Client: A phenylalanine on one helix of my target sits among several side chains of my nanobody. The target is zinc finger SWIM domain-containing 7, from rosids.

Target sequence: MTASHLVAESVWKTIESTHSVNEEQLSILHFLFGKNFERATRIVDQRGVKKISGEPSGRFVFQCKHQLAARLAGSLGACIEVKVSDEQLAVLLSEL

Starting nanobody: QVQLVESGGGLVQAGGSLRLSCAASGRTDDPYIMGWFRQAPGKEREFVAAIVGSSNNTYYADSVKGRFTISRDNAKNTVYLQMNSLKPEDTAVYYCAALVREKKLGLPFYIQYWGQGTQVTVSS

Co-folded model of the target and the binder:
């Protein structure tokens, strides 16, 4: 794990616990990850992260290959919400 | 455009100290974050330390905590990296970086600028 990932983890934990992000937190993530974080913000702005939830279990997965984008969107509640059956969710997970 | 000029690098014996400086020029706005990365031969560039201009909150890589201190002067356009208890593994080119905010709709947009680098060599 890189130095950037280790430092960023404490920032992520705060964002996740408060369900909000302030400008300082965004800027330090940008400073640490550079263009990869820029790409993540564009994906989130364009509604490119889906949260797919299974019923009745409530288990879920994010449909997005960009890890930073999925974490950012999940933390901010900025995902497109999709509900499927638990059987359909199992099929999706087998294809990942 | 922002220009970053590092100074203070050099050769020092293990256990010694150096103080790096980075002066930002070319814009009237303060950089939102300034900090340091380093790159040893054959290795990828790694984060060292950062300071947020508005809050003075600081962030450090685990490998330098307790030994390095980042600070900013009252003018807010110069940052320092005080490096104490230096080890041979601290040998690297040290790059200053600054993150400058752009005005955009949506999430904040930033441009990151880099200095030319200054060599730090720690001998046994």
């Amino acid at each position: 794990m890189t130095a950037s990932h280790l430092v960023a983890e404490s920032v992520w934990k705060t964002i996740e616990s408060t369900h909000s992000v302030n400008e300082e937190q965004l800027s330090i993530l940008h400073f640490l990850f550079g263009k990869n974080f820029e790409r993540a913000t564009r994906i989130v702005d364009q509604r490119g992260v889906k949260k797919i939830s299974g019923e009745p279990s409530g288990r879920f997965v994010f449909q997005c290959k960009h890890q930073l984008a999925a974490r950012l969107a999940g933390s901010l509640g900025a995902c497109i919400e999709v509900k499927v059956s638990d059987e359909q969710l199992a099929v999706l997970l087998s294809e990942l | 455009q922002v220009q970053l000029v590092e100074s203070g690098g050099g050769l020092v014996q293990a256990g010694g100290s150096l103080r790096l400086s980075c002066a930002a020029s070319g814009r009237t706005d303060d950089p939102y974050i300034m900090g340091w990365f380093r790159q040893a031969p054959g290795k990828e560039r790694e984060f060292v330390a950062a300071i947020v201009g508005s809050s003075n909150n600081t962030y450090y890589a685990d490998s330098v905590k307790g030994r390095f201190t980042i600070s900013r002067d009252n003018a807010k356009n110069t940052v320092y990296l005080q490096m104490n208890s230096l080890k041979p593994e601290d040998t690297a080119v040290y790059y200053c970086a600054a993150l400058v905010r752009e005005k955009k709709l949506g999430l904040p947009f930033y441009i990151q600028y880099w200095g030319q680098g200054t060599q730090v060599t720690v001998s046994s």

How should I read this site?

Consultant: That residue is target F31, surrounded by binder I33, F37, F47, A50, A97 and Q112. Nearby, the target's acidic E23 and E24 meet polar groups from the binder's CDR loops. Numbering is sequential along each chain, with no antibody scheme. All structures and binding effects here are computed predictions, not experimental findings.

Client: The first round is Y32F, in CDR1, where the tyrosine rests against target E23 and S27. Which binds more strongly, the variant or the start?

Consultant: Neither; they are predicted to be about equivalent, so the start remains the working design. Phenylalanine keeps both contacts, suggesting that the hydroxyl adds little.

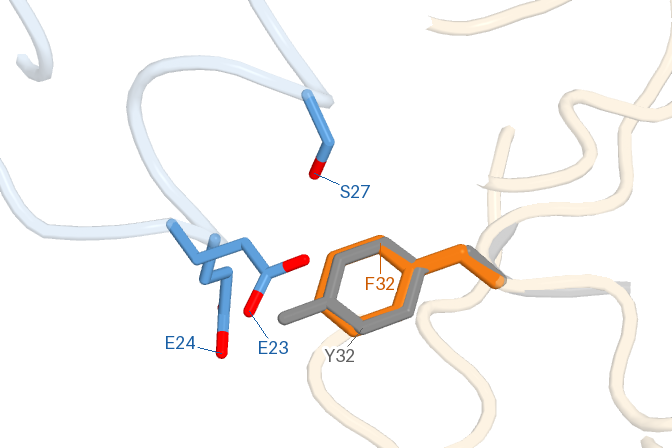
Y32F beside target E23, E24 and S27, with the old side chain gray, the new one orange and target residues blue. The close-ups each come from a single predicted structure, whose polar contacts are dashed; the text counts only contacts that most of the models share.

Client: Binder S55 hydrogen-bonds to target E24, while binder Y110 bonds to target E23 and lies against E23 and H30. Does S55G with Y110S help or hurt?

Consultant: Neither, in the prediction, and the pair is dropped. The glycine has no lasting contact and the serine only grazes target H30. Other binder residues that engage these glutamates may cover the loss.

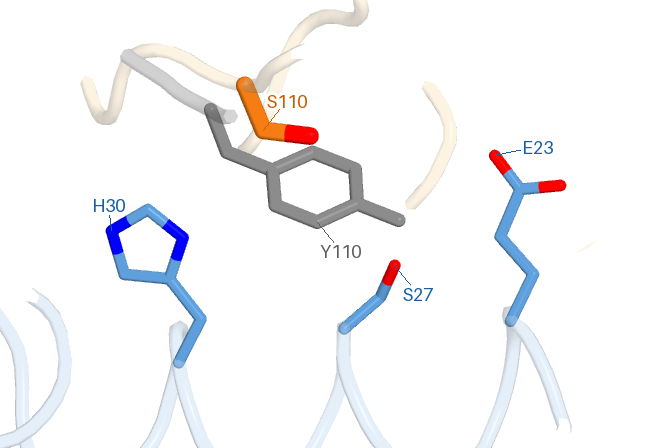
Y110S with target E23, S27 and H30.

Client: What is the expected effect of Y32L, which removes the ring lying against target E23 and S27?

Consultant: Essentially none, so tyrosine stays. Leucine scarcely reaches either residue, which suggests that this packing contributes little.

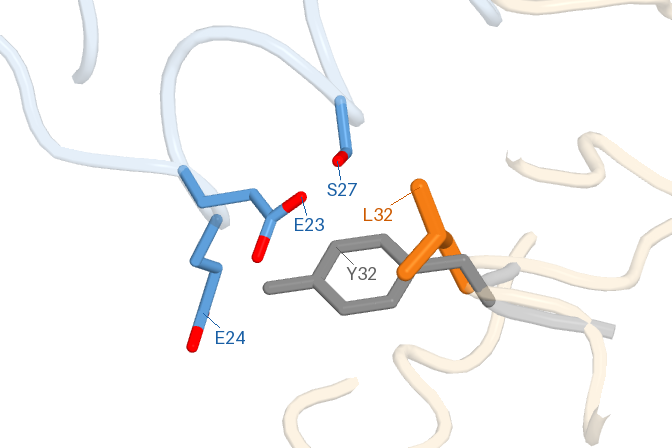
Y32L with target E23, E24 and S27.

Client: Binder Q112, in CDR3, leans on target F31. How does Q112L rank against the working design?

Consultant: Their predicted binding is about equal, and glutamine stays. Leucine also meets target F31, so extra hydrophobicity here apparently buys nothing.

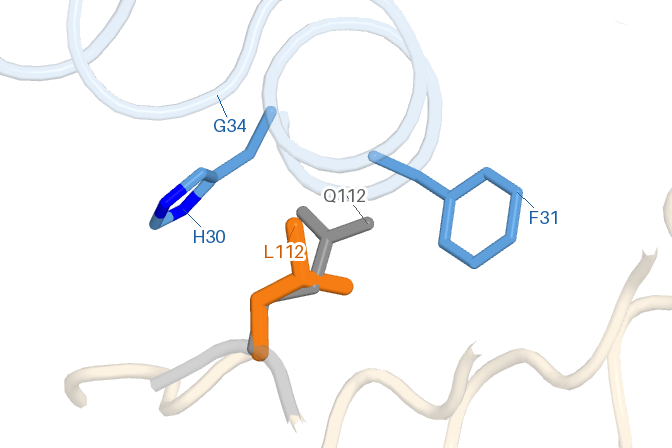
Q112L with target H30, F31 and G34.

Client: Binder P108, also in CDR3, has no consistent target contact. Does P108Q help or hurt?

Consultant: It hurts predicted binding and is discarded. The variant cannot be placed reliably on the target, so contacts offer no explanation. Proline restricts the backbone and may help hold the loop's shape.

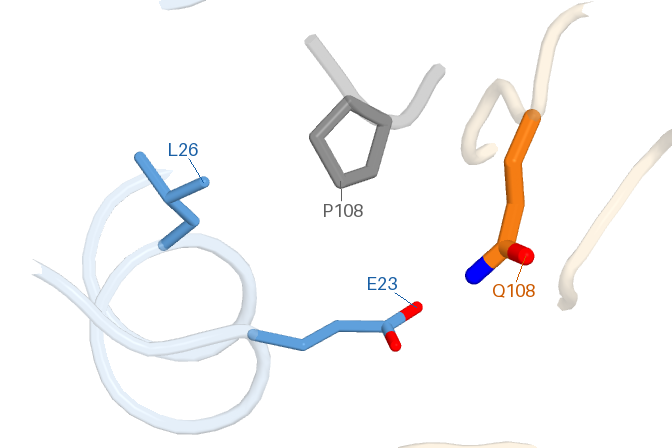
P108Q laid onto the earlier design's pose, with target E23 and L26.

Client: What should I expect from Y32L with L107I? The tyrosine touches target E23 and S27, and the leucine has no regular partner.

Consultant: No real change in binding is expected, and neither edit is kept. Binder L32 only brushes those residues, I107 finds no partner, and Y110 loses its hydrogen bond to target E23. That bond again looks dispensable.

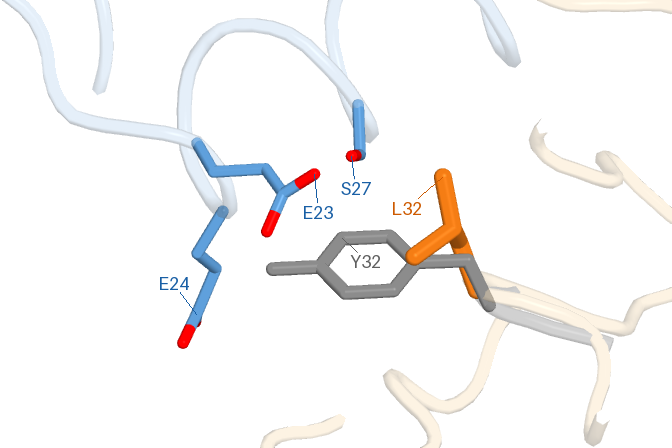
Y32L near target E23, E24 and S27.

Client: Next come G35L, L99F, R101G and P108V. Binder G35 grazes target F31, L99 rests on target S27 and H30, R101 forms a salt bridge with target E23, and P108 has no firm contact. Which design binds more strongly?

Consultant: The working design, by a large predicted margin. The variant has no dependable pose. Crowding near target F31, loss of the salt bridge or a changed loop shape could each contribute.

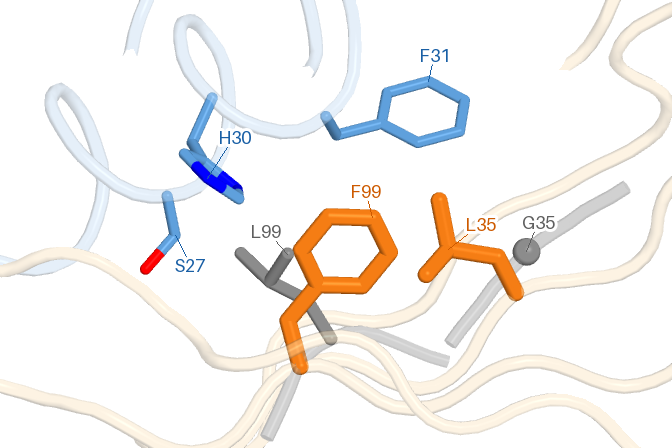
L99F and G35L with target S27, H30 and F31.

Client: Do G35K, A98S, R101P and L107P together help or hurt? Binder G35 and A98 barely reach target F31, R101 pairs with target E23, and L107 has no stable contact.

Consultant: They hurt badly in the prediction and are dropped. No trustworthy pose emerges. Lysine may push a charge into the nonpolar surroundings of target F31, and the prolines may distort CDR3, but these effects cannot be separated.

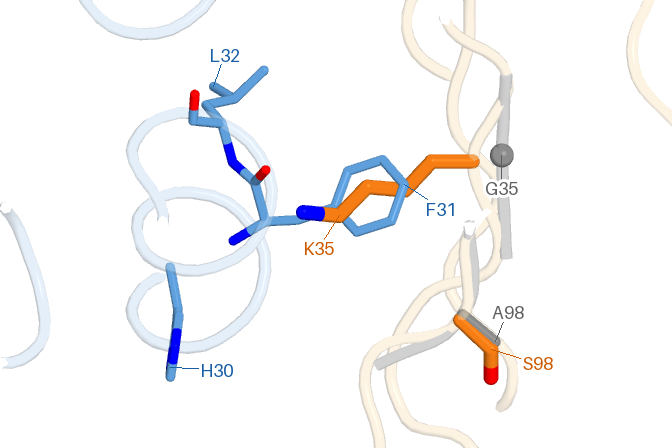
G35K and A98S laid onto the earlier design's pose, with target H30, F31 and L32.

Client: What is the expected effect of Q112R, at the glutamine touching target F31?

Consultant: It is expected to enhance binding, and it enters the working design. Arginine still lies against target F31 and adds a hydrogen bond to its backbone. Since leucine gave no gain, the likely advantage is a long side chain that can donate a bond to an exposed carbonyl near the helix end.

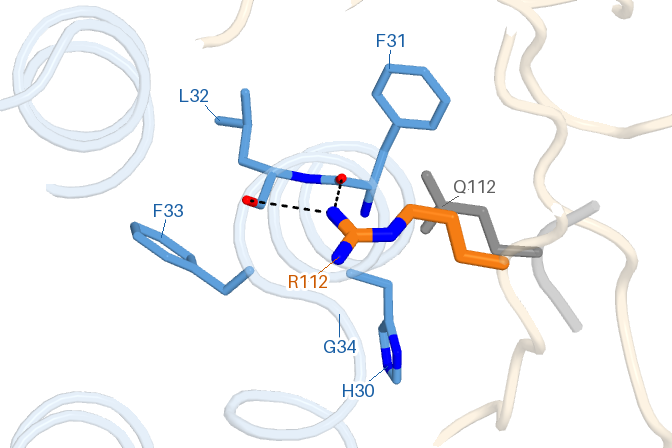
Q112R with target H30, F31, L32, F33 and G34.

Client: Binder G35 skims target F31, and Y110 now bonds to target E23 while resting on S27 and H30. How does G35T with Y110R rank?

Consultant: The working design is predicted to bind far more strongly. The variant has no reliable placement. Threonine may crowd target F31, or arginine may suit the surface around target H30 poorly; neither edit is tested alone.

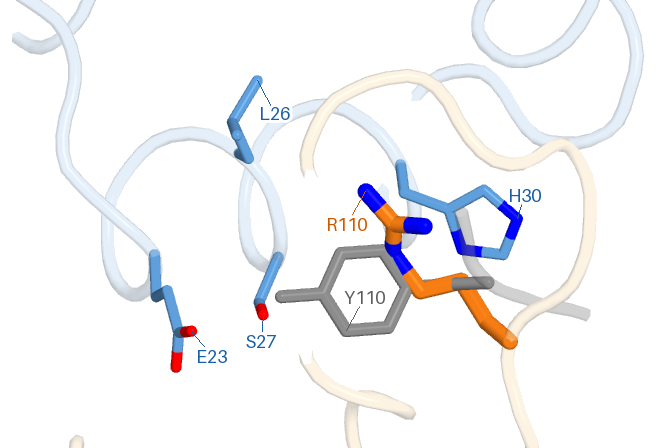
Y110R with target E23, L26, S27 and H30.

Client: Does A50L with L99I help or hurt? Binder A50 touches target F31, and L99 now touches target S27, H30 and F31.

Consultant: Neither, as modelled, so the pair is not kept. Binder L50 reaches target I28 as well as F31, and I99 keeps the same partners. Binder Y110 also gains target L26, and R112 gains target G34. These nonpolar swaps seem to fit, but more contact need not mean better predicted binding.

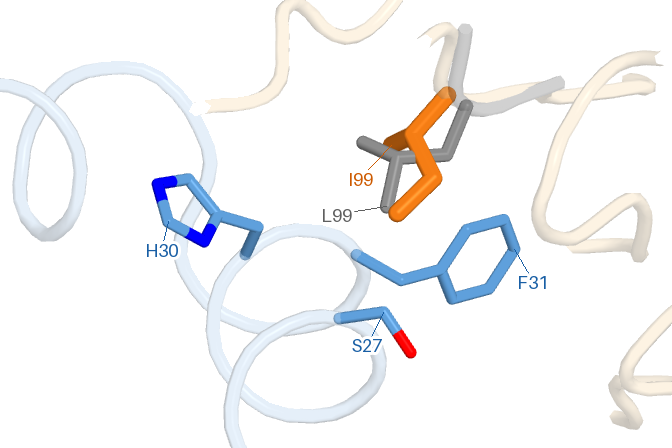
L99I with target S27, H30 and F31.

Client: What is expected from N57D, L99R, R101K and Y110D? Binder N57 bonds to target E24, L99 covers target S27, H30 and F31, and both R101 and Y110 engage target E23.

Consultant: They are expected to diminish binding greatly and are discarded. With no credible pose, I can only infer why: the aspartates may repel the target's glutamates, and arginine puts a charge where leucine met target F31.

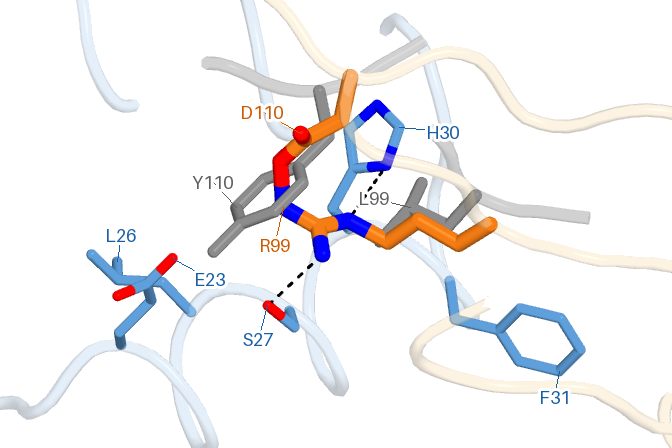
L99R and Y110D with target E23, L26, S27, H30 and F31.

Client: Now rank Y32R with L107N. Binder Y32 lies on target E23 and S27. In the current model, binder L107 nestles against target T41, V44 and D45, with a backbone hydrogen bond to D45.

Consultant: The variant is predicted to be stronger and becomes the working design. The contacts don't explain it: arginine hardly touches target E23 and S27, and asparagine has no steady partner. Longer-range attraction between arginine and the acidic patch is possible, but neither edit can take the credit.

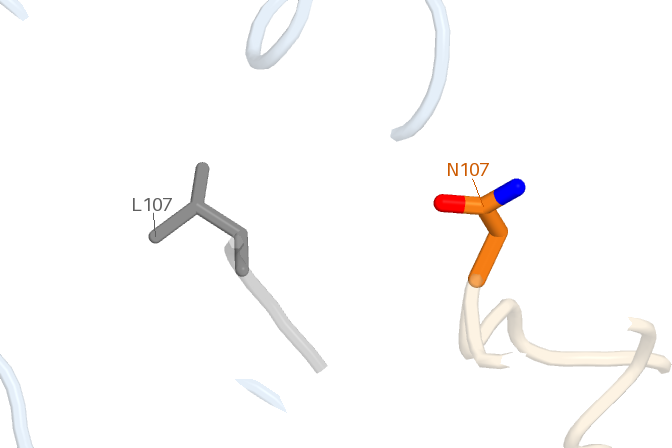
L107N, with the old binder laid onto the new pose and no target residue close enough to draw.

Client: Binder I33 contacts target S27, I28 and F31, while N107 has no settled contact. Does I33T with N107L help or hurt?

Consultant: Neither, by prediction, so the working design stands. Threonine bonds to target S27 and keeps F31. Leucine meets target L26, T41 and D45, regaining the backbone bond. Binder V52 and P108 add packing, but Y59 loses its bond to target E24, so gains and losses may cancel.

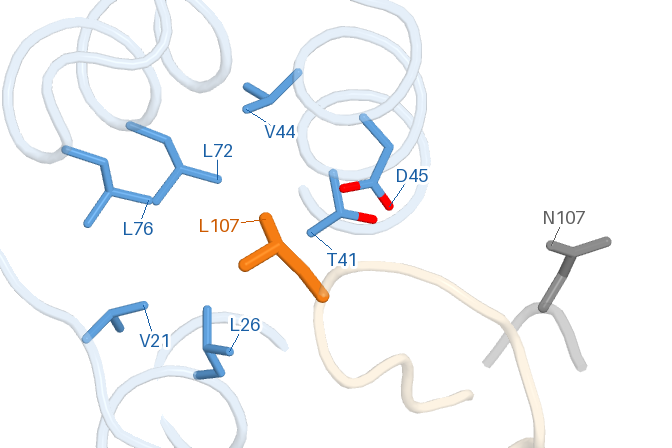
N107L, with the old binder laid onto the new pose, near target L26, T41, V44 and D45.

Client: What is the expected effect of A98L with N107L? The alanine grazes target F31, and the asparagine has no fixed partner.

Consultant: Binding is expected to weaken, and the pair is dropped. Binder L98 still barely reaches target F31, while L107 returns to target T41, V44 and D45, and binder P108 and F109 add contacts. None of that explains the loss. Bulk at position 98 might strain the base of CDR3, though that edit is not isolated.

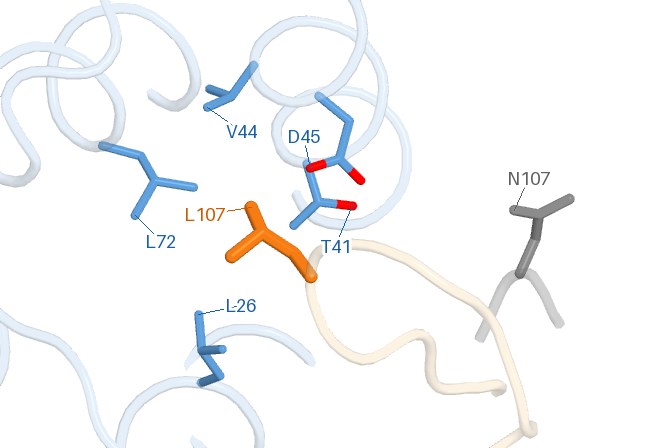
N107L, with the old binder laid onto the new pose, near target L26, T41, V44, D45 and L72.

Client: How do I33T, L105F, N107L and F109G together rank? Binder I33 touches target S27, I28 and F31, binder L105 and N107 lack steady contacts, and F109 brushes target E38.

Consultant: The variant appears stronger in the prediction, and all four edits carry forward. Binder T33 bonds to target S27, and L107 settles on target T41, V44 and D45. Binder F105 only skims target D45, and G109 target H30. Salt bridges appear from binder E102 to target R42 and binder K104 to target D45, although E102 also nears the like-charged target E38.

Since I33T with N107L made no difference, the gain seems to need L105F, F109G or both, perhaps to reshape the loop so that those charges meet.

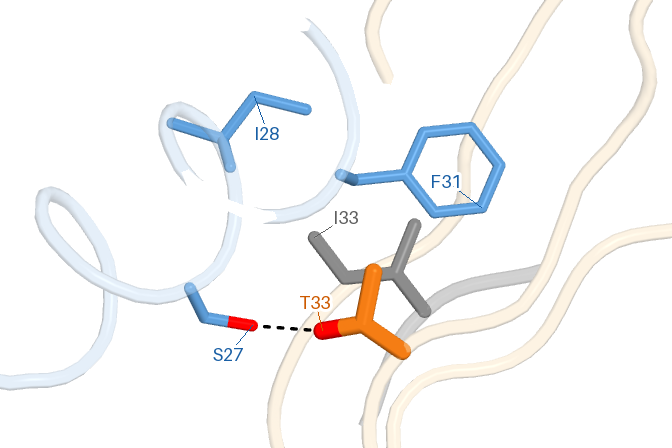
I33T with target S27, I28 and F31.

Client: Do S55R, A97M, F105Y and R112L help or hurt? Binder S55 bonds to target E24, A97 touches target F31, and F105 skims target D45. Binder R112 bonds to the backbone of target F31 and L32 and lies against F31 and G34.

Consultant: They hurt predicted binding severely and are discarded. Binder R55 loses target E24, M97 still meets target F31, and Y105 remains marginal. Binder L112 keeps only target G34, F47 leaves target V7, and Y110 trades its backbone bond with target H30 for one with E23. Losing the arginine's bonds plausibly matters, but methionine crowding could too.

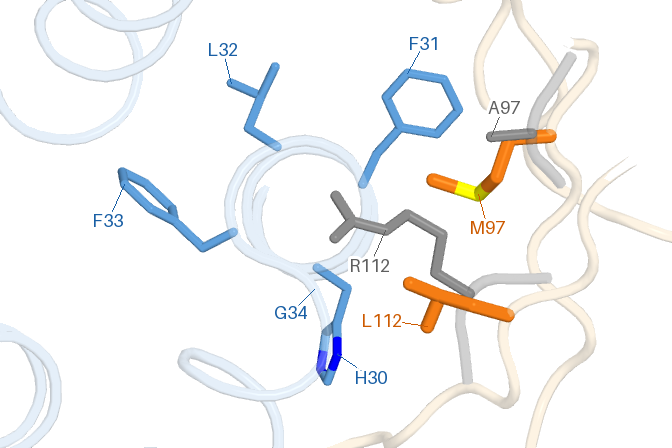
R112L and A97M with target H30, F31, L32, F33 and G34.

Client: What is expected from Y110Q? The tyrosine rests on target S27 and H30, with a backbone hydrogen bond to H30.

Consultant: No appreciable effect on binding is expected, so tyrosine stays. Glutamine keeps those contacts and bonds to target S27, while binder T33 loses its own bond to that serine and nearby loop contacts shift. It looks like an even exchange.

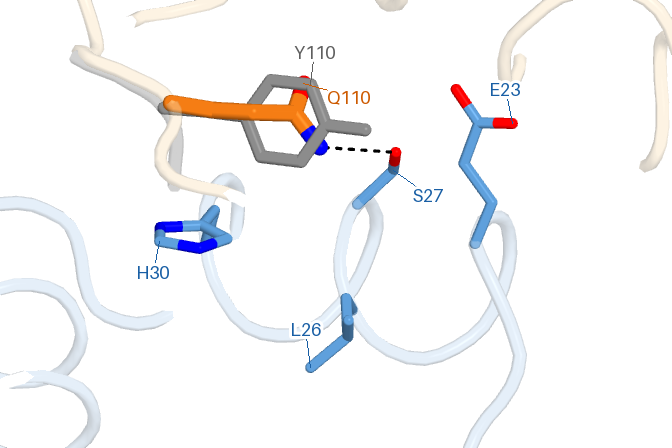
Y110Q with target E23, L26, S27 and H30.

Client: Which design comes out best overall?

Consultant: The one carrying Y32R, I33T, L105F, F109G and Q112R, with leucine restored at position 107. It is predicted to bind far better than the start, with moderate confidence in the modelled interface.

Final sequence: QVQLVESGGGLVQAGGSLRLSCAASGRTDDPRTMGWFRQAPGKEREFVAAIVGSSNNTYYADSVKGRFTISRDNAKNTVYLQMNSLKPEDTAVYYCAALVREKKFGLPGYIRYWGQGTQVTVSS

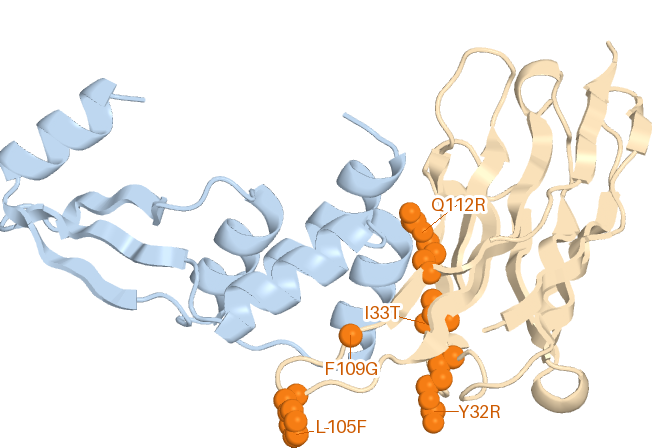
The final complex, with the target pale blue, the binder pale orange and side chains that differ from the start as orange spheres.

Client: So what does this target want from a binder?

Consultant: The predictions favor a largely nonpolar cradle for target F31, built from binder T33, F37, F47, A50, A97 and L99, with arginine at 112 bonding to the adjacent target backbone. Binder S55, N57 and Y59 offer hydrogen bonds to target E24, and R101 pairs with target E23. In the favored CDR3 arrangement, binder L107 lies on target T41, V44 and D45, while binder E102 and K104 meet opposite charges on the target.

Binder positions 32 and 110 accept several side chains, and 50 and 99 tolerate the aliphatic swaps tried. The predictions argue for keeping binder P108. Less certainly, because those edits came in groups, they favor keeping binder G35, A97 and A98 small, retaining R101, and avoiding charged side chains inside the cradle or acidic ones facing target E23 and E24.